# Nanobody edits against a HicB-like antitoxin

The surface covered by the nanobody spans several strands, a loop and neighbouring helices of the target, a HicB-like antitoxin domain from Enterobacterales. All structures and outcomes here were computed, and none was checked by experiment.

Target sequence: MRYPVFVFMTKSGTYDGYFVDAIGCFFAGDTFDEALRDAELSFKQYMEVLAEDGGHTPAPSDEAACIDDPRLAQDNGVLAFVEIVHQA

Starting nanobody: QVQLVESGGGLVQAGDSLRLSCAASGRRFVFYSMGWFRQAPGKERERVASIRGLRNRTDYADSVKGRFTISRDNAKRTLYLQMNTLKPEDTAVYYCAAAEYTTWDYWGQGTQVTVSS

The predicted pose of the binder on its target:
Amino acid sequence: MRYPVFVFMTKSGTYDGYFVDAIGCFFAGDTFDEALRDAELSFKQYMEVLAEDGGHTPAPSDEAACIDDPRLAQDNGVLAFVEIVHQA
Amino acid sequence: QVQLVESGGGLVQAGDSLRLSCAASGRRFVFYSMGWFRQAPGKERERVASIRGLRNRTDYADSVKGRFTISRDNAKRTLYLQMNTLKPEDTAVYYCAAAEYTTWDYWGQGTQVTVSS
Repeated sequence: MRYPVFVFMTKSGTYDGYFVDAIGCFFAGDTFDEALRDAELSFKQYMEVLAEDGGHTPAPSDEAACIDDPRLAQDNGVLAFVEIVHQA
Repeated sequence: QVQLVESGGGLVQAGDSLRLSCAASGRRFVFYSMGWFRQAPGKERERVASIRGLRNRTDYADSVKGRFTISRDNAKRTLYLQMNTLKPEDTAVYYCAAAEYTTWDYWGQGTQVTVSS
């Protein structure tokens, strides 16, 4: 499943981001590609912690829903997508 | 929502080390991005260091790089700031902060650090 993320460049030139549908699921990287790889790892860890708390995997929003998300404009972010394999 | 309580501030001499602690209450501590901010008299509050994500990525202000180390212990729900080689210009009230997103919504009341020459 493809999950939308917002990614933005920090003042120091690294990249930070978060999942639109997973509150508190942050990731980071020295490059854009490293940030997206970190996003996959962070989501897997997020899922493990969420399952321990009795929660369910959130469903991904589509691109149309993300374009209107005020967080995208507020953070000067770039919309990207991360492929998550739930059974792997 | 989370509550944050700083401790470990005090009066030290230039060149000394000091470790600040921030105890956090509330669920999902491991998900928060955490940070240390400081404010000296007559100056704007500035970010000193932050730690983000489950992989604990860190970022530092240029003025403290190589001297300060941010860390956290998720089991104890505690954020730390190790401050080495302290200088008089490090004198400030230090605040612990937390973010669920990019906005620092949760703040402690601060702990005073005073570095004398």

Numbering runs sequentially along each chain, without an antibody scheme. Each variant was made from and compared with the incumbent, the best design so far. The starting nanobody had no reliably predicted binding position, so its contacts were unknown.

## 1. A99I

A99I put a bulkier, branched side chain into CDR3. The modelled interface deteriorated, and the edit was dropped. No dependable pose emerged to explain why.

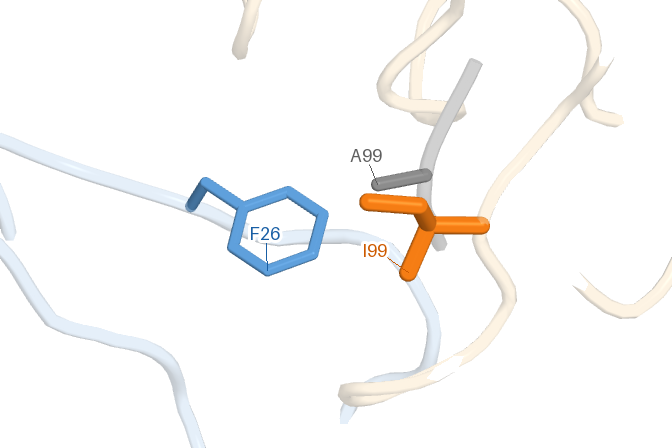
A99I near target Phe26, with the old side chain gray, the new one orange and target residues blue. In every panel, a dashed line is a polar contact in that particular model; the discussion ignores those that don't recur across predictions.

## 2. Y101D

Y101D exchanged a CDR3 aromatic ring for a short acid. This made the modelled interface worse and was discarded. Placement stayed uncertain, though the lost ring may have mattered.

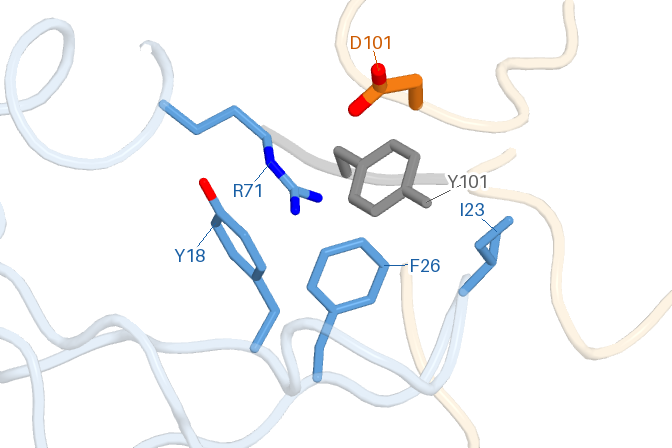
Y101D with target Tyr18, Ile23, Phe26 and Arg71.

## 3. R55S

In CDR2, R55S replaced a long, positive side chain with a small polar one. The incumbent stayed, as the modelled interface deteriorated. Neither design had a trustworthy pose, so any role for charge was conjecture.

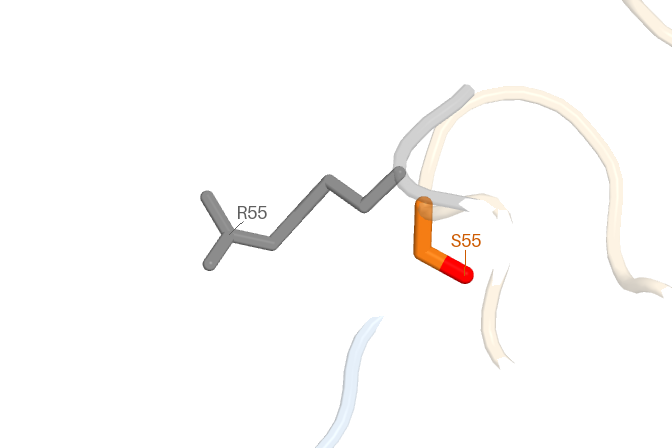
R55S with the designs superimposed and no target residue near enough to draw.

## 4. F31S

F31S removed a hydrophobic ring from CDR1. The modelled interface declined, and Phe31 was retained. Serine offers less nonpolar surface to bury, a possible cause, although the pose remained unresolved.

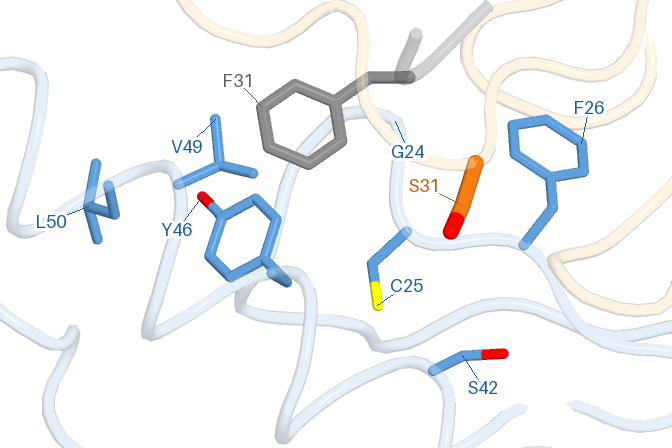
F31S with target residues including Tyr46, Val49 and Leu50.

## 5. E100L

E100L swapped a CDR3 acid for a hydrophobic side chain. The modelled interface was essentially unchanged, so the edit was not adopted. Removing the charge had not settled the nanobody's position.

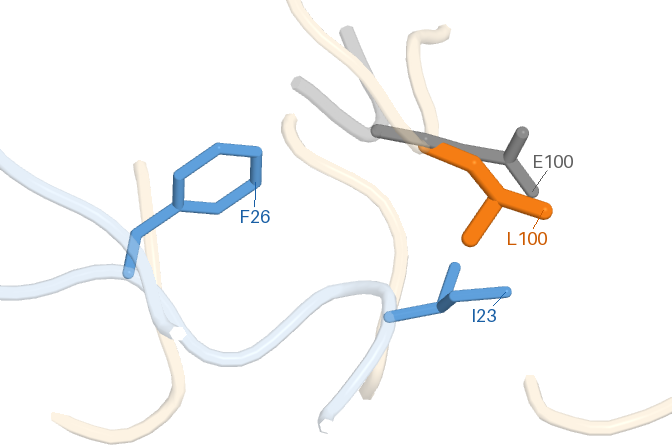
E100L with target Ile23 and Phe26.

## 6. R55Y

R55Y substituted an uncharged aromatic for the CDR2 arginine. A poorer modelled interface left the incumbent in place. There was still no clear pose, but the result suggested that bulk could not replace arginine's charge or reach.

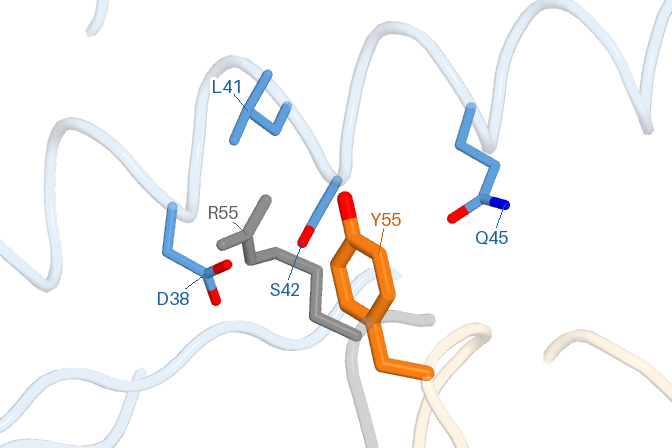
R55Y with target Asp38, Leu41, Ser42 and Gln45.

## 7. R28K and R57Y

R28K preserved a positive charge in CDR1, while R57Y traded one in CDR2 for a ring. The modelled interface held about level, and neither edit was kept. Lys28 grazed target Tyr46, and Tyr57 lay against target Phe27 and Ala28 with a hydrogen bond to Asp38. These contacts brought no net advantage.

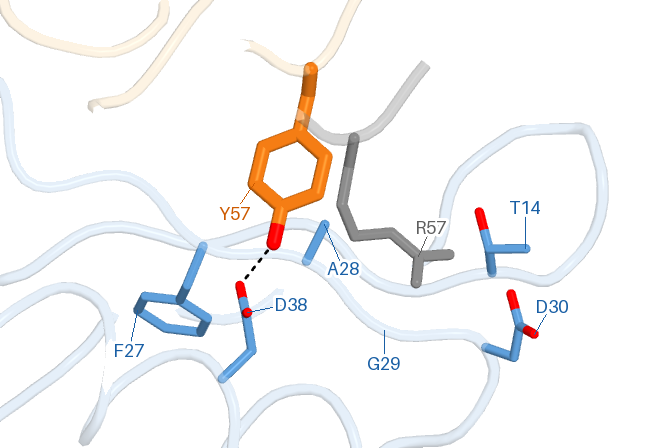
R57Y with target residues including Phe27, Ala28 and Asp38.

## 8. L54Y and Y101F

L54Y added a ring and hydroxyl to CDR2, and Y101F removed a hydroxyl from CDR3. Neither original residue had known contacts. The modelled interface improved, making this variant the incumbent.

Tyr54 nestled against target Cys25, Gln45, Tyr46 and Val49 and hydrogen-bonded to both the backbone and side chain of Ser42. Phe101 met target Tyr18, Ile23 and Arg71. Tyrosine plausibly suited a site offering both packing and polar partners, and phenylalanine a largely nonpolar one, but their contributions could not be separated.

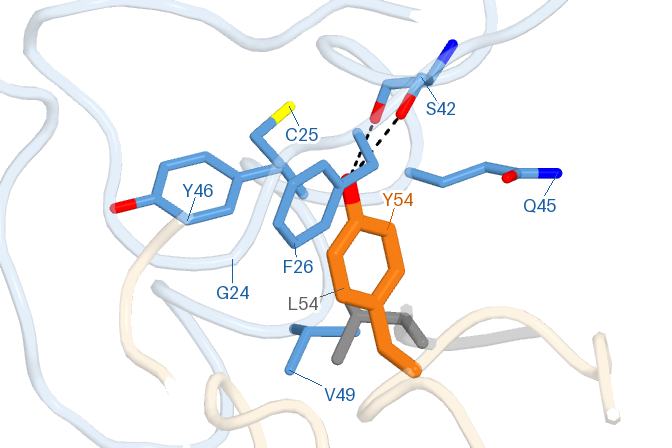
L54Y, with the designs superimposed, among target residues including Cys25, Ser42, Gln45, Tyr46 and Val49.

## 9. R55Y

R55Y was tried on the new incumbent, where Arg55 formed a salt bridge with target Asp38. It also touched target Ser42 and hydrogen-bonded to it, to Gln45 and to the Phe26 backbone. The modelled interface deteriorated sharply, and Arg55 stayed. The variant had no reliable pose, probably because tyrosine, like serine, cannot supply that charged, multi-point network.

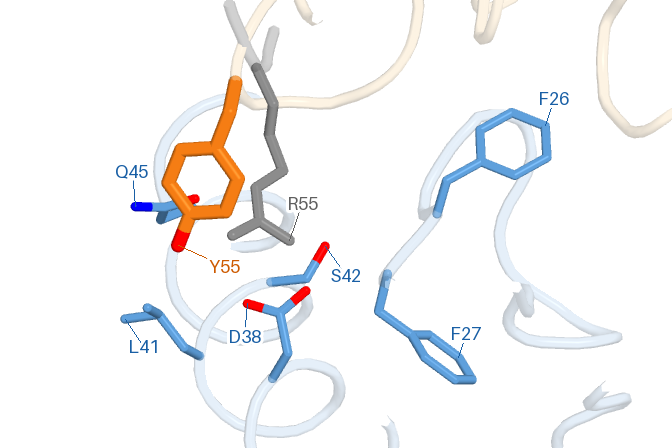
R55Y overlaid on the earlier pose, with target residues including Phe26, Asp38, Ser42 and Gln45.

## 10. F31L and T102V

F31L shrank a CDR1 residue that rested on target Ile23, Tyr46, Val49 and Leu50. T102V removed the hydroxyl from a CDR3 residue that touched target Phe8, Tyr18 and Asp75 and hydrogen-bonded to the last. Both edits were rejected after a large decline in the modelled interface. The pose became uncertain, and either reduced packing or the missing hydrogen bond could have been responsible.

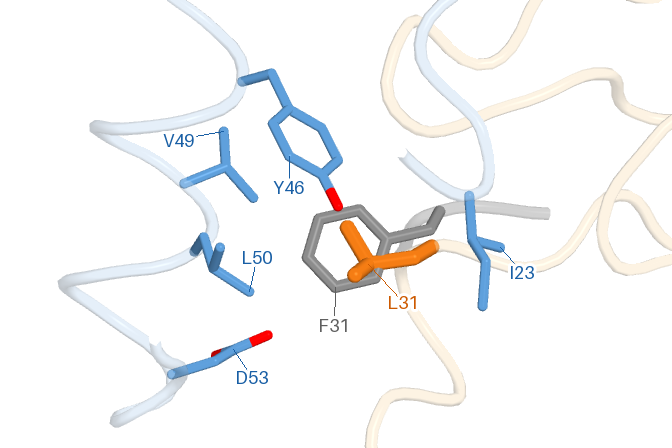
F31L with target Ile23, Tyr46, Val49, Leu50 and Asp53.

## 11. E100P

E100P altered a CDR3 residue that contacted target Ile23 and shared a backbone-to-backbone hydrogen bond with Gly24. The modelled interface improved, and the edit was carried forward.

Pro100 preserved both interactions, while binder Tyr32 gained contact with target Ile23 and binder Phe101 with target Ala22. Proline may have stiffened the loop in a suitable shape. Charge removal seemed a less likely explanation, since leucine had made no difference, albeit in the starting design.

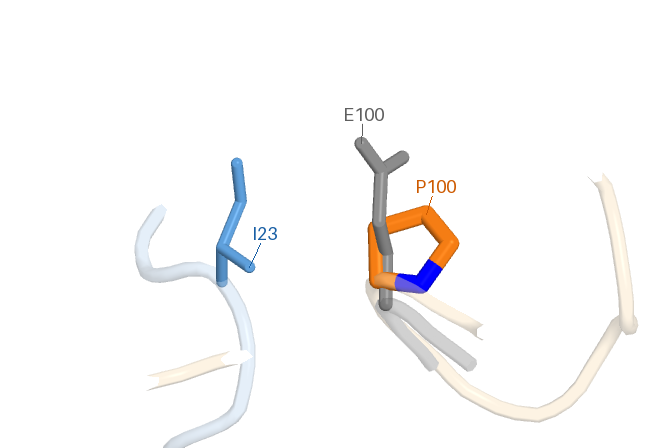
E100P beside target Ile23.

## 12. F31L and R57P

F31L again reduced the ring lying against target Ile23, Tyr46, Val49 and Leu50, this time alongside R57P, at a CDR2 residue that only brushed target Asp16. The modelled interface fared much worse, and the incumbent stood. No dependable pose remained. Leucine may have underfilled the hydrophobic patch, or proline distorted CDR2, but neither edit was tested alone.

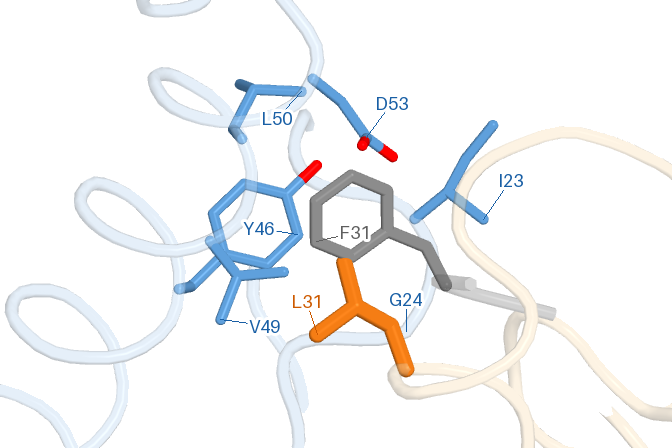
F31L with target residues including Ile23, Tyr46, Val49 and Leu50.

## 13. M34L

M34L changed a CDR1 residue with no persistent target contact. The modelled interface improved greatly, and this variant became the incumbent.

Leu34 made no steady contact either, but its surroundings shifted. Binder Phe31 reached target Asp53, Arg52 formed a salt bridge with target Asp16, and Tyr54 gained a backbone-to-backbone hydrogen bond with target Gly24. Binder Arg55 lost its hydrogen bonds to target Ser42 and the Phe26 backbone. This position usually faces into the nanobody's core, so leucine may have acted by repositioning the loops.

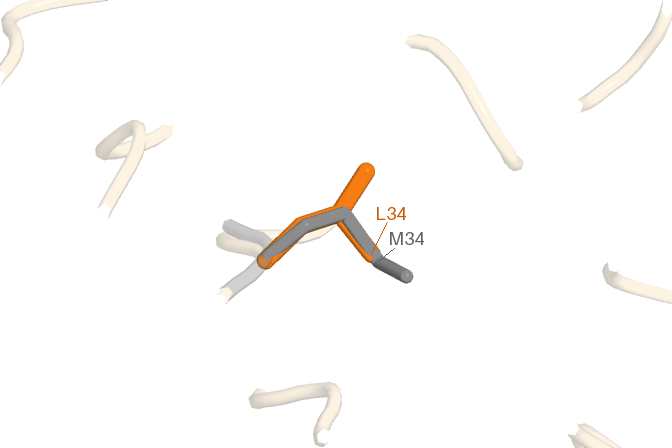
M34L, with no target residue close enough to draw.

## 14. F101L

F101L removed the CDR3 ring that sat among target Tyr18, Val20, Ala22, Ile23 and Arg71. A steep deterioration in the modelled interface ruled the edit out. The nanobody no longer had a well-defined placement, suggesting that this site needed a broad, flat ring as well as hydrophobicity.

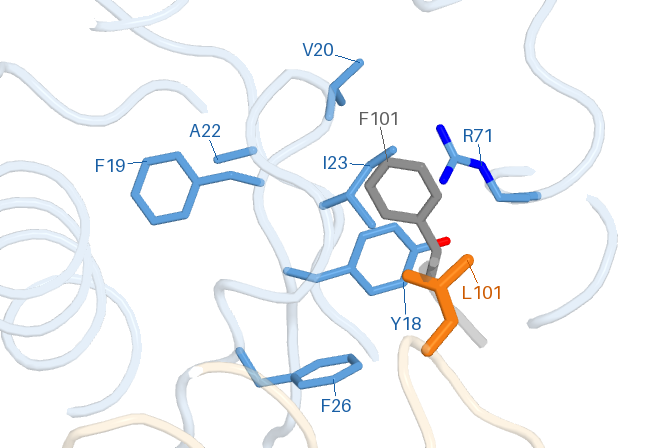
F101L with target residues including Tyr18, Val20, Ala22, Ile23 and Arg71.

## 15. T102Y

T102Y enlarged a CDR3 residue that touched target Tyr18 and Asp75 and hydrogen-bonded to the latter. The modelled interface deteriorated markedly, so threonine was kept.

Tyr102 lay against target Phe8 and Tyr18 but no longer engaged Asp75. Binder Arg52 also lost its salt bridge to target Asp16, and Phe101 its contact with target Ala22. The site apparently favored a hydroxyl held close to the backbone, which neither tyrosine nor valine provides.

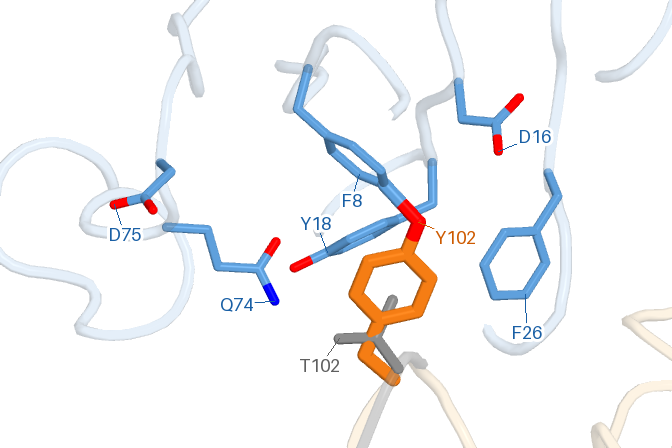
T102Y with target residues including Phe8, Asp16, Tyr18 and Asp75.

## 16. F31E and F101Y

F31E put an acid where the ring had met target Ile23, Tyr46, Val49, Leu50 and Asp53. F101Y restored a hydroxyl to the ring contacting target Tyr18, Val20, Ala22, Ile23 and Arg71. The pair was discarded because the modelled interface became far worse. With no reliable pose, the cause stayed open: glutamate would suit a hydrophobic patch beside an aspartate poorly, but the hydroxyl could also have contributed.

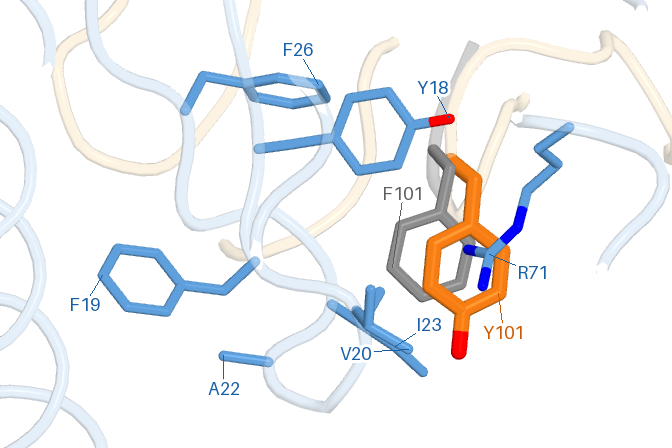
F101Y with target residues including Tyr18, Val20, Ala22, Ile23 and Arg71.

## 17. R57N

R57N shortened and neutralized a CDR2 residue that by now formed a salt bridge with target Asp16. The modelled interface suffered badly, and Arg57 was retained.

Asn57 had no lasting target contact. Binder Phe31 also lost target Asp53, and Phe101 lost target Ala22. The salt bridge probably helped seat the nanobody in this pose, whereas the earlier, neutral variant containing Tyr57 had come before any pose was established.

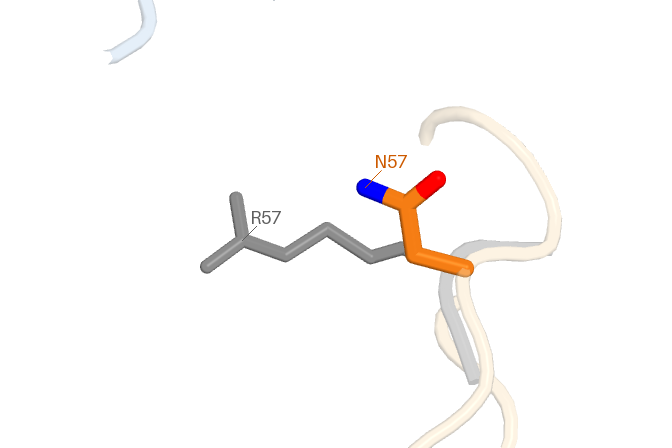
R57N with the designs superimposed and no target residue within drawing range.

## The best design and what the target favors

Variant 13 was the best overall, carrying M34L, L54Y, E100P and Y101F. Its modelled interface was far better than the starting design's and was predicted with confidence.

Final nanobody: QVQLVESGGGLVQAGDSLRLSCAASGRRFVFYSLGWFRQAPGKERERVASIRGYRNRTDYADSVKGRFTISRDNAKRTLYLQMNTLKPEDTAVYYCAAAPFTTWDYWGQGTQVTVSS

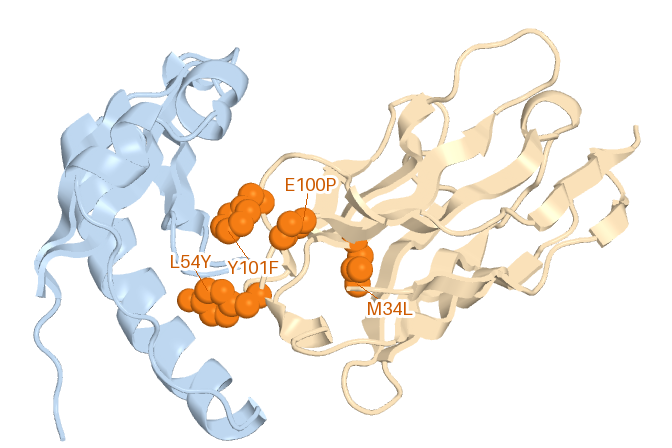
The final complex, with the target pale blue, the binder pale orange and the changed side chains as orange spheres.

The predictions favored three binder aromatics around the target's Ile23–Cys25 loop. Phe31 covered target Ile23, Tyr46, Val49 and Leu50, supported by binder Arg28, Val30 and Tyr32. Phe101 occupied the patch between target Tyr18, Ile23 and Arg71. Tyr54 combined helix packing with hydrogen bonds to target Ser42, Gln45 and the Gly24 backbone, although its edit was never isolated.

Target acids called for complementary partners: binder Arg55 for Asp38, Arg52 and Arg57 for Asp16, and the short hydroxyl of Thr102 for Asp75. Pro100 and Leu34 were also favored, probably for their effects on loop shape.

The predictions argued against shrinking the rings at binder positions 31 and 101, removing the charge at 55 or 57, and replacing Thr102 with a bulky side chain.